# Nanobody mutants against an RNA-binding S4 domain-containing protein

The target is an RNA-binding S4 domain-containing protein.

Target sequence: MEIIKIKDEFIKLGQVLKLAGWVGSGLDAKMVILDGLVKVNGEIVLQRGKKIYQGDIVEFDGKSLKVQN

Starting nanobody, numbered sequentially along the chain: EVQLVESGGGVVQPGGSLRLSCAASGFSDDSDIMYWYRQAAGIERELIASILDDSITLYVKSVKGRFTISRDNSENTMYLQMNSLRAEDTGLYYCAKMANDDDDDDPNWGGVQIYWGQGTLVTVSS

Predicted starting complex, target first:
Amino acid sequence: MEIIKIKDEFIKLGQVLKLAGWVGSGLDAKMVILDGLVKVNGEIVLQRGKKIYQGDIVEFDGKSLKVQN
Amino acid sequence: EVQLVESGGGVVQPGGSLRLSCAASGFSDDSDIMYWYRQAAGIERELIASILDDSITLYVKSVKGRFTISRDNSENTMYLQMNSLRAEDTGLYYCAKMANDDDDDDPNWGGVQIYWGQGTLVTVSS
């Protein structure tokens, strides 16, 4: 499970997917999120702008990562 | 014309350090994400680190704790500090940049791409 290190606040869900290299564009991130293919802490999230905080786990396409400070 | 130019590669002994740089030019705006990939002989190019702006980072397990990615947005330059180098770190290191496409109006169907540099060779050998 990969780790995104954040400094102060949060990272938006669409940015998580791009930063991890799991999608090739922001449009791809929007499409997979709106299609219900992305989970945060085990729950499907449909909002590309969802704020992802320390301790949250994001899952997509059999891959997962954790955000932490 | 857009360009990514890597530099800082070389030959180093195991346990040594190198600092890679990636100078980005010709891009019309600040990209919010840049990447370091590497390619060893006979292996597909693999992501090793990425950075959003200058503060949010991701590392793969094999480099975490040894490599540090950083970025100076005012200089359009990204860095990779590589410490405690091992023989398995040998390879071509590529800088990559994703064009910013956070515009919800989506005026650019398929216009977003990842841009690649030419690579800089790192050889870790005793």

All structures and binding effects described here are computed predictions, not experimental measurements.

## 1. Asp104→Asn

If Asp104→Asn is made in the binder's CDR3, predicted binding stays about the same. Asp104 only grazes target Arg48, and Asn104 has no stable partner, so the charge appears to contribute little in this pose. Elsewhere, binder Leu58 gains a contact with target Leu19. The starting design remains the reference.

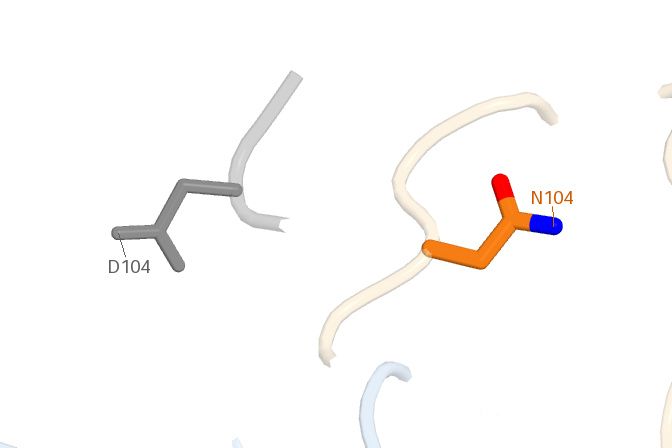
Asp104→Asn with the old binder laid onto the new pose, the old side chain gray and the new one orange; target residues, otherwise blue, are too distant to be drawn. Dashes in these pictures mark polar contacts in a single prediction; the description keeps to bonds found in a majority of the models.

## 2. Ile33→Pro and Leu58→Asn

For Ile33→Pro with Leu58→Asn, predicted binding is much lower. In the reference, CDR1 Ile33 rests against target Lys18 and Leu19, and CDR2 Leu58 against target Ile4 and Ala20. The mutant cannot be placed reliably. Proline may distort the backbone and asparagine may be too polar for its patch, but their effects are not separated. Neither is kept.

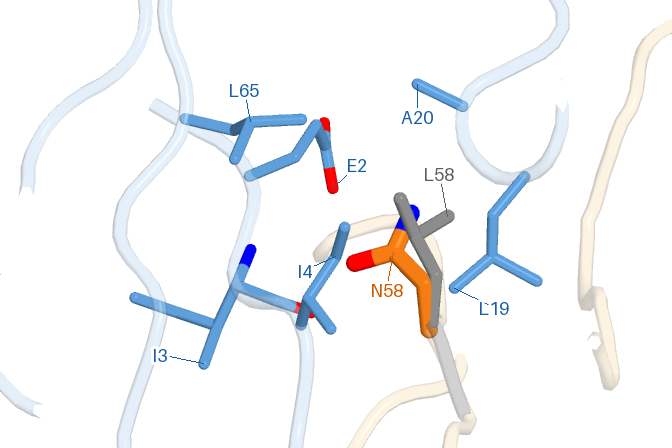
Leu58→Asn, with the mutant laid onto the reference pose near target Ile4, Leu19 and Ala20.

## 3. Ile56→Met and Met98→Thr

In short, Ile56→Met with Met98→Thr is expected to bind worse. CDR2 Ile56 sits against target Ile6 and Ile11, while CDR3 Met98 lies along target Lys18, Gly24 and Ser25. The mutant's pose is uncertain. Losing the branched shape at 56 or the reach at 98 could loosen the packing, and the reference is unchanged.

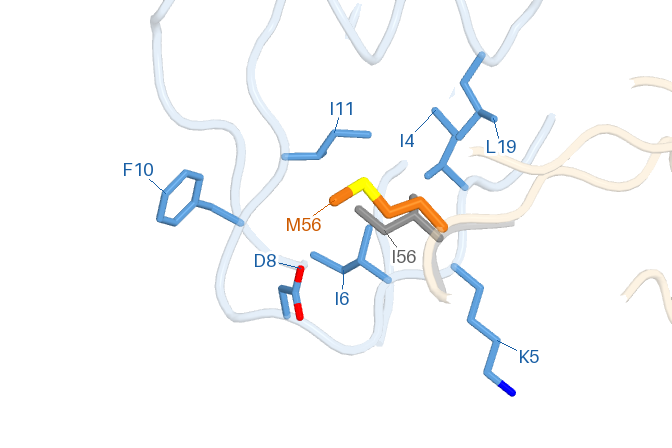
Ile56→Met near target Ile6, Ile11 and Leu19.

## 4. Ser55→Gly and Asp102→Ala

Here Ser55→Gly with Asp102→Ala sharply lowers predicted binding. CDR2 Ser55 contacts target Lys7, and CDR3 Asp102 only brushes target Lys18. These modest contacts do not explain so large a loss, and the mutant has no dependable pose. Added flexibility from glycine or the loss of a charge near lysine might contribute. Both substitutions are dropped.

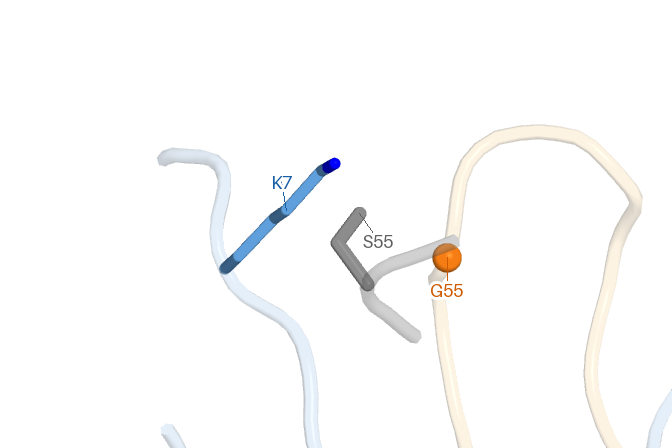
Ser55→Gly beside target Lys7.

## 5. Ile33→Asn

As for Ile33→Asn, the binder is predicted to end up binding far worse. Ile33 covers target Leu19 and neighbouring Lys18, both in a helix. No reliable complex emerges for the mutant, but a polar amide is plausibly a poor match for leucine and the aliphatic stem of lysine. The reference keeps Ile33.

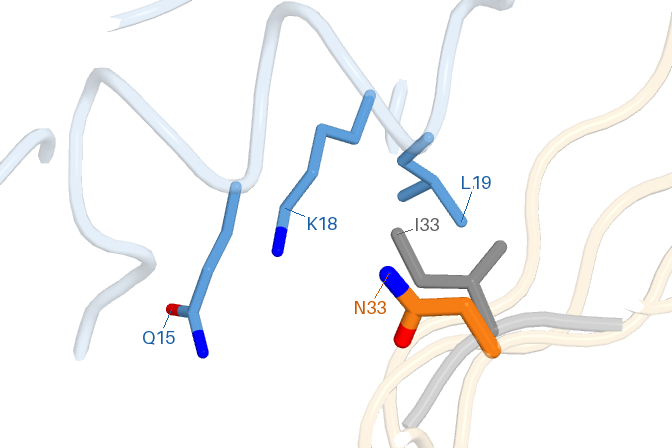
Ile33→Asn, with the mutant laid onto the reference pose near target Gln15, Lys18 and Leu19.

## 6. Ile33→Met

Ile33→Met seems not to matter for predicted binding. Met33 preserves the packing against target Lys18 and Leu19 and also reaches Gln15, while binder Asp101 loses its hydrogen bond to the backbone of target Gly26. The contrast with asparagine suggests that this position needs a hydrophobic side chain but allows some latitude in shape. The substitution is not carried forward.

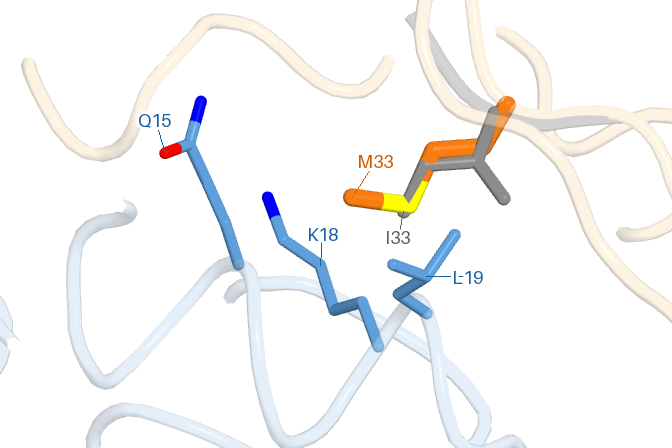
Ile33→Met beside target Gln15, Lys18 and Leu19.

## 7. Leu58→Phe

If Leu58→Phe is made in CDR2, predicted binding goes up. Leucine contacts target Ile4 and Ala20; phenylalanine keeps both and adds Glu2 and Leu19. The broader ring probably covers more of the largely nonpolar surface where a target strand lies beside the helix. This mutant becomes the reference.

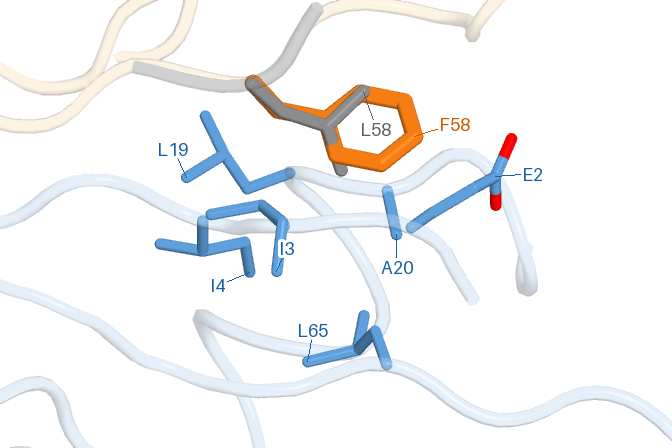
Leu58→Phe among target Glu2, Ile4, Leu19 and Ala20.

## 8. Asp103→Ile

For Asp103→Ile in CDR3, predicted binding is steady. Asp103 makes only marginal contact with target Arg48, and Ile103 finds no lasting contact. Exchanging an acid for a hydrophobic group probably has little effect because neither is held against the target. The reference retains Asp103.

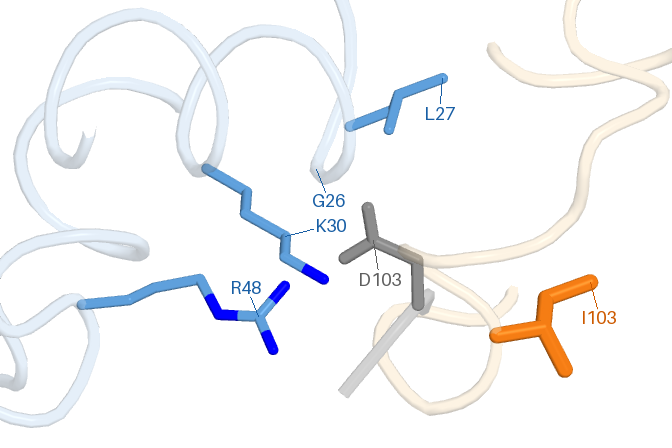
Asp103→Ile with target Gly26, Leu27, Lys30 and Arg48.

## 9. Ile56→Ser

The prediction for Ile56→Ser is, in brief, much worse binding. In the current reference, Ile56 nestles among target Ile6, Ile11 and Leu19. The mutant's placement is unresolved, but a small polar serine would be expected to leave much of this hydrophobic cluster uncovered. Ile56 stays.

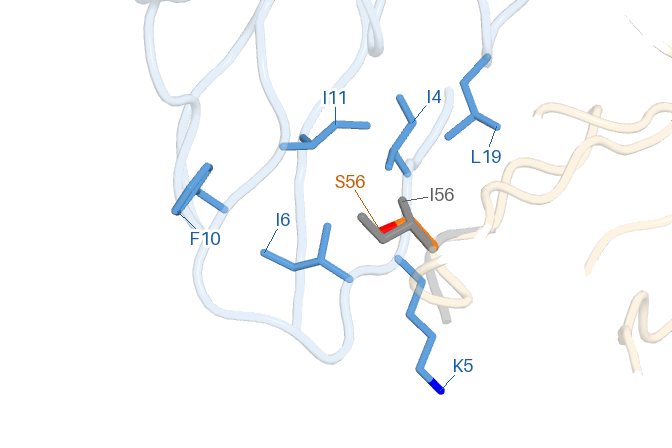
Ile56→Ser, with the mutant laid onto the reference pose near target Ile6, Ile11 and Leu19.

## 10. Asp101→Leu

Here Asp101→Leu in CDR3 keeps predicted binding about level. A salt bridge to target Lys18 gives way to a glancing contact with the same residue, and binder Trp109 loses its packing against target Leu27. The ion pair may be worth little overall, as is common when water competes for the charges. The reference is unchanged.

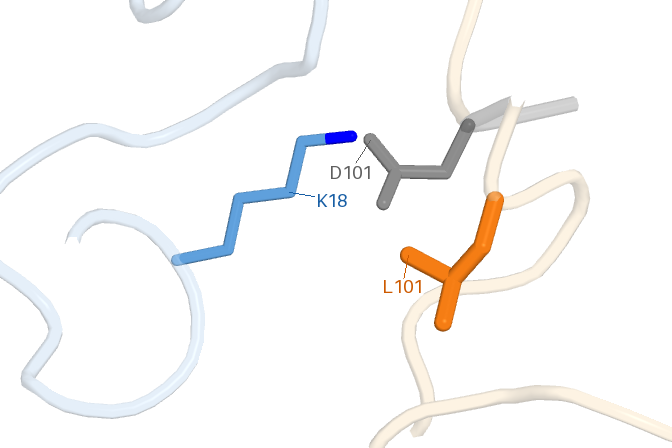
Asp101→Leu beside target Lys18, with the old binder laid onto the new pose.

## 11. Tyr59→Lys

With Tyr59→Lys in CDR2, the binder is predicted to end up binding better. Tyrosine and lysine both merely skim target Ile3, so the contacts do not account for the gain. An effect on local conformation or long-range electrostatics is possible. The mutant becomes the reference, which now carries Phe58 and Lys59.

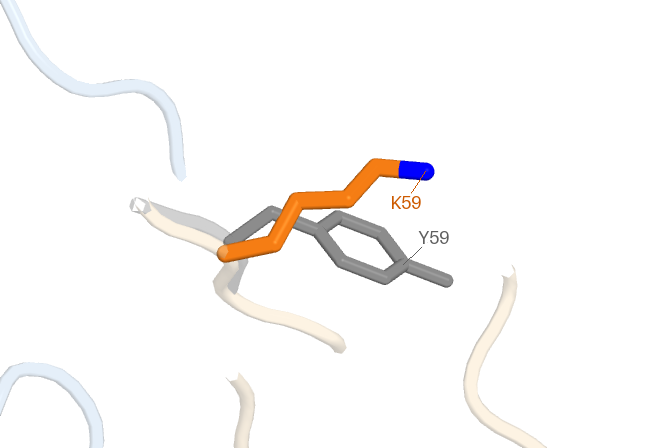
Tyr59→Lys, with no target residue near enough to be drawn.

## 12. Ile56→Ser

Ile56→Ser, now made alongside Lys59, seems to hurt predicted binding. Ser56 still touches target Ile6 and forms a hydrogen bond to the Lys7 backbone, but loses Ile11. Binder Asp54 also comes close to the like-charged target Asp8. In CDR3, Asp101, Trp109 and Val112 lose contacts with target Gly26, Leu27 and Ser25, respectively. The loss is smaller than in mutant 9, yet the new hydrogen bond apparently cannot replace hydrophobic packing. Ile56 is retained.

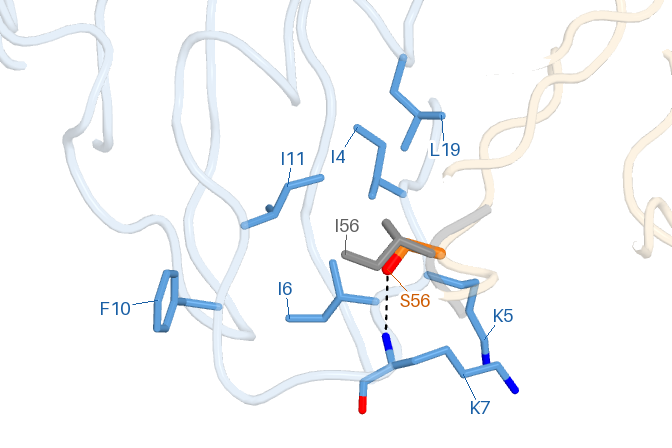
Ile56→Ser near target Ile6, Lys7 and Ile11.

## 13. Ile33→Asp and Ile51→Trp

If Ile33→Asp and Ile51→Trp are made together, predicted binding falls steeply. No trustworthy pose is obtained. Aspartate would put a charge where Ile33 meets target Lys18 and Leu19, a site that already disfavors asparagine. CDR2 Ile51 hardly reaches target Leu19, and a bulky tryptophan might disturb the binder's own packing. Either could be responsible, and neither is kept.

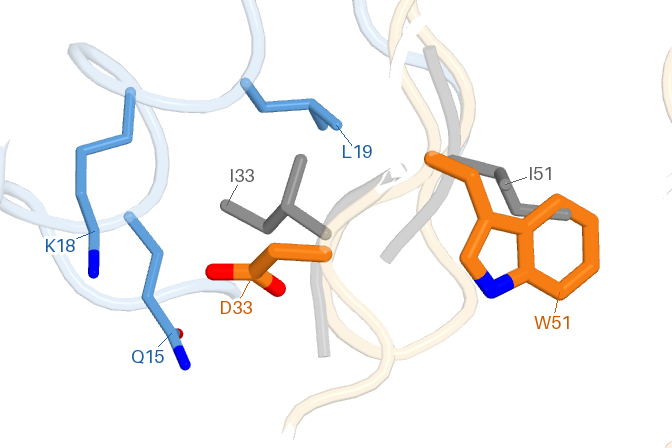
Ile33→Asp and Ile51→Trp, with the mutant laid onto the reference pose near target Gln15, Lys18 and Leu19.

## 14. Asp105→Ser

For Asp105→Ser in CDR3, predicted binding is essentially unchanged. Neither side chain holds a persistent contact with the target, which fits the neutral result. Elsewhere in the loop, Met98 gains packing against target Ser25 while Trp109 loses target Leu27. The reference keeps Asp105.

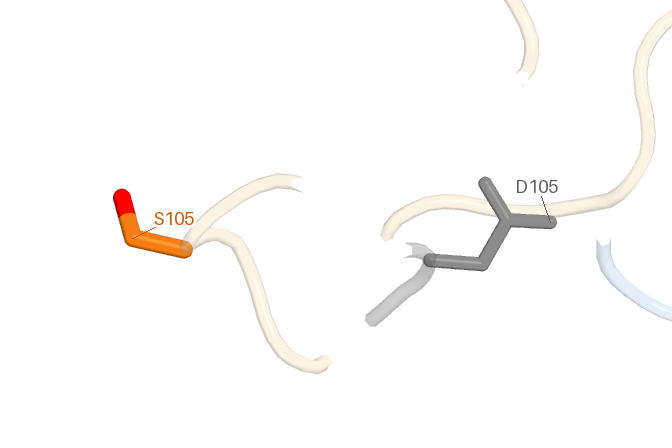
Asp105→Ser, with the old binder laid onto the new pose and no target residue near enough to be drawn.

## 15. Asp101→Leu and Val112→Thr

Put briefly, Asp101→Leu with Val112→Thr is expected to bind better. Asp101 pairs with target Lys18, contacts Ser25 and hydrogen-bonds to the Gly26 backbone, whereas Leu101 simply packs against Lys18. Val112 rests on target Ser25, while Thr112 only skirts Gly24, Ser25 and Gly26.

Other contacts appear: binder Asp104 takes over the salt bridge to target Lys18, binder Ser55 hydrogen-bonds to target Asp8, and framework Leu47 meets target Ala20. This suggests that CDR3 and the wider interface settle differently. Asp101→Leu alone is neutral on an earlier reference and Val112→Thr is not tested alone, so the gain can be assigned only to the pair. Both enter the reference.

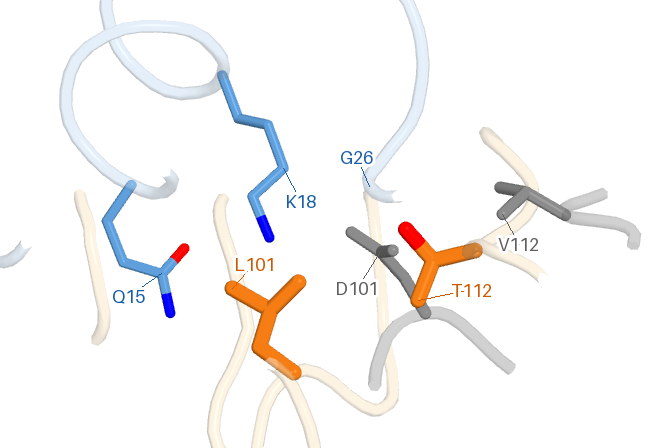
Asp101→Leu and Val112→Thr near target Gln15, Lys18 and Gly26, with the old binder laid onto the new pose.

## 16. Ser50→Thr

Here Ser50→Thr in CDR2 greatly lowers predicted binding. Ser50 hydrogen-bonds to the backbone of target Leu19. Threonine keeps a hydroxyl, but its added methyl group may crowd the site or turn the hydroxyl away. The mutant's pose is too uncertain to confirm this, and Ser50 is retained.

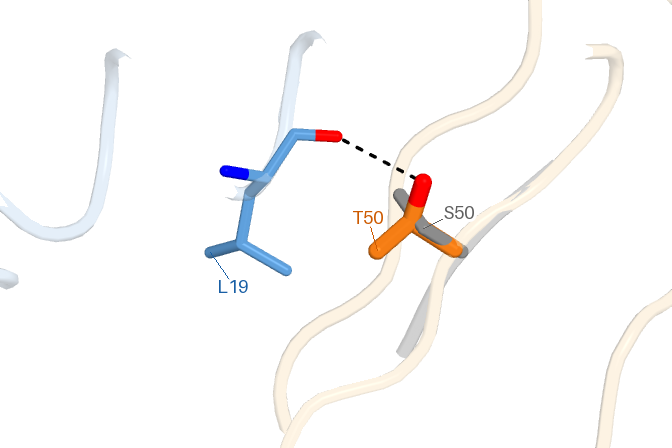
Ser50→Thr beside target Leu19.

## Final design

The best design is mutant 15: EVQLVESGGGVVQPGGSLRLSCAASGFSDDSDIMYWYRQAAGIERELIASILDDSITFKVKSVKGRFTISRDNSENTMYLQMNSLRAEDTGLYYCAKMANLDDDDDPNWGGTQIYWGQGTLVTVSS

It carries Leu58→Phe, Tyr59→Lys, Asp101→Leu and Val112→Thr. It is predicted to bind far better than the starting design, and its interface is modelled with moderate confidence.

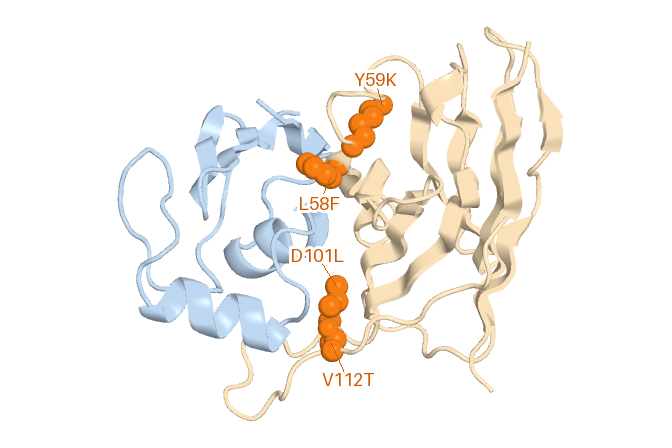
The final complex, with the target pale blue, the binder pale orange and the side chains that differ from the start as orange spheres.

## What the predictions favor

The predictions favor hydrophobic coverage of target Ile4, Ile6, Ile11, Leu19 and Ala20. On the binder, this means isoleucine or methionine at 33, isoleucine at 56 and phenylalanine over leucine at 58, with the untested Leu52 adding packing. Hydrogen bonds to the target backbone accompany this patch: binder Tyr35, Ser50 and Thr57 engage target Lys18, Leu19 and Lys5, respectively. Of these, only position 50 is varied, and it favors the small serine. Lysine is preferred to tyrosine at binder position 59, for reasons the contacts do not show.

Around target Lys18, the favored arrangement combines packing from binder Met98 and Leu101 with a salt bridge from Asp104, with Leu101 showing a benefit only in the mutant that also has Thr112. Binder Asp105 pairs with target Lys12 in the final model. The acids at 101, 103, 104 and 105 are individually replaceable in earlier references, so their roles probably depend on the loop's pose.

The clearest choices to avoid are polar side chains at binder positions 33 and 56 and added branching at 50. The pairs Gly55 with Ala102 and Met56 with Thr98 are also disfavored, although the responsible substitution in each is unknown.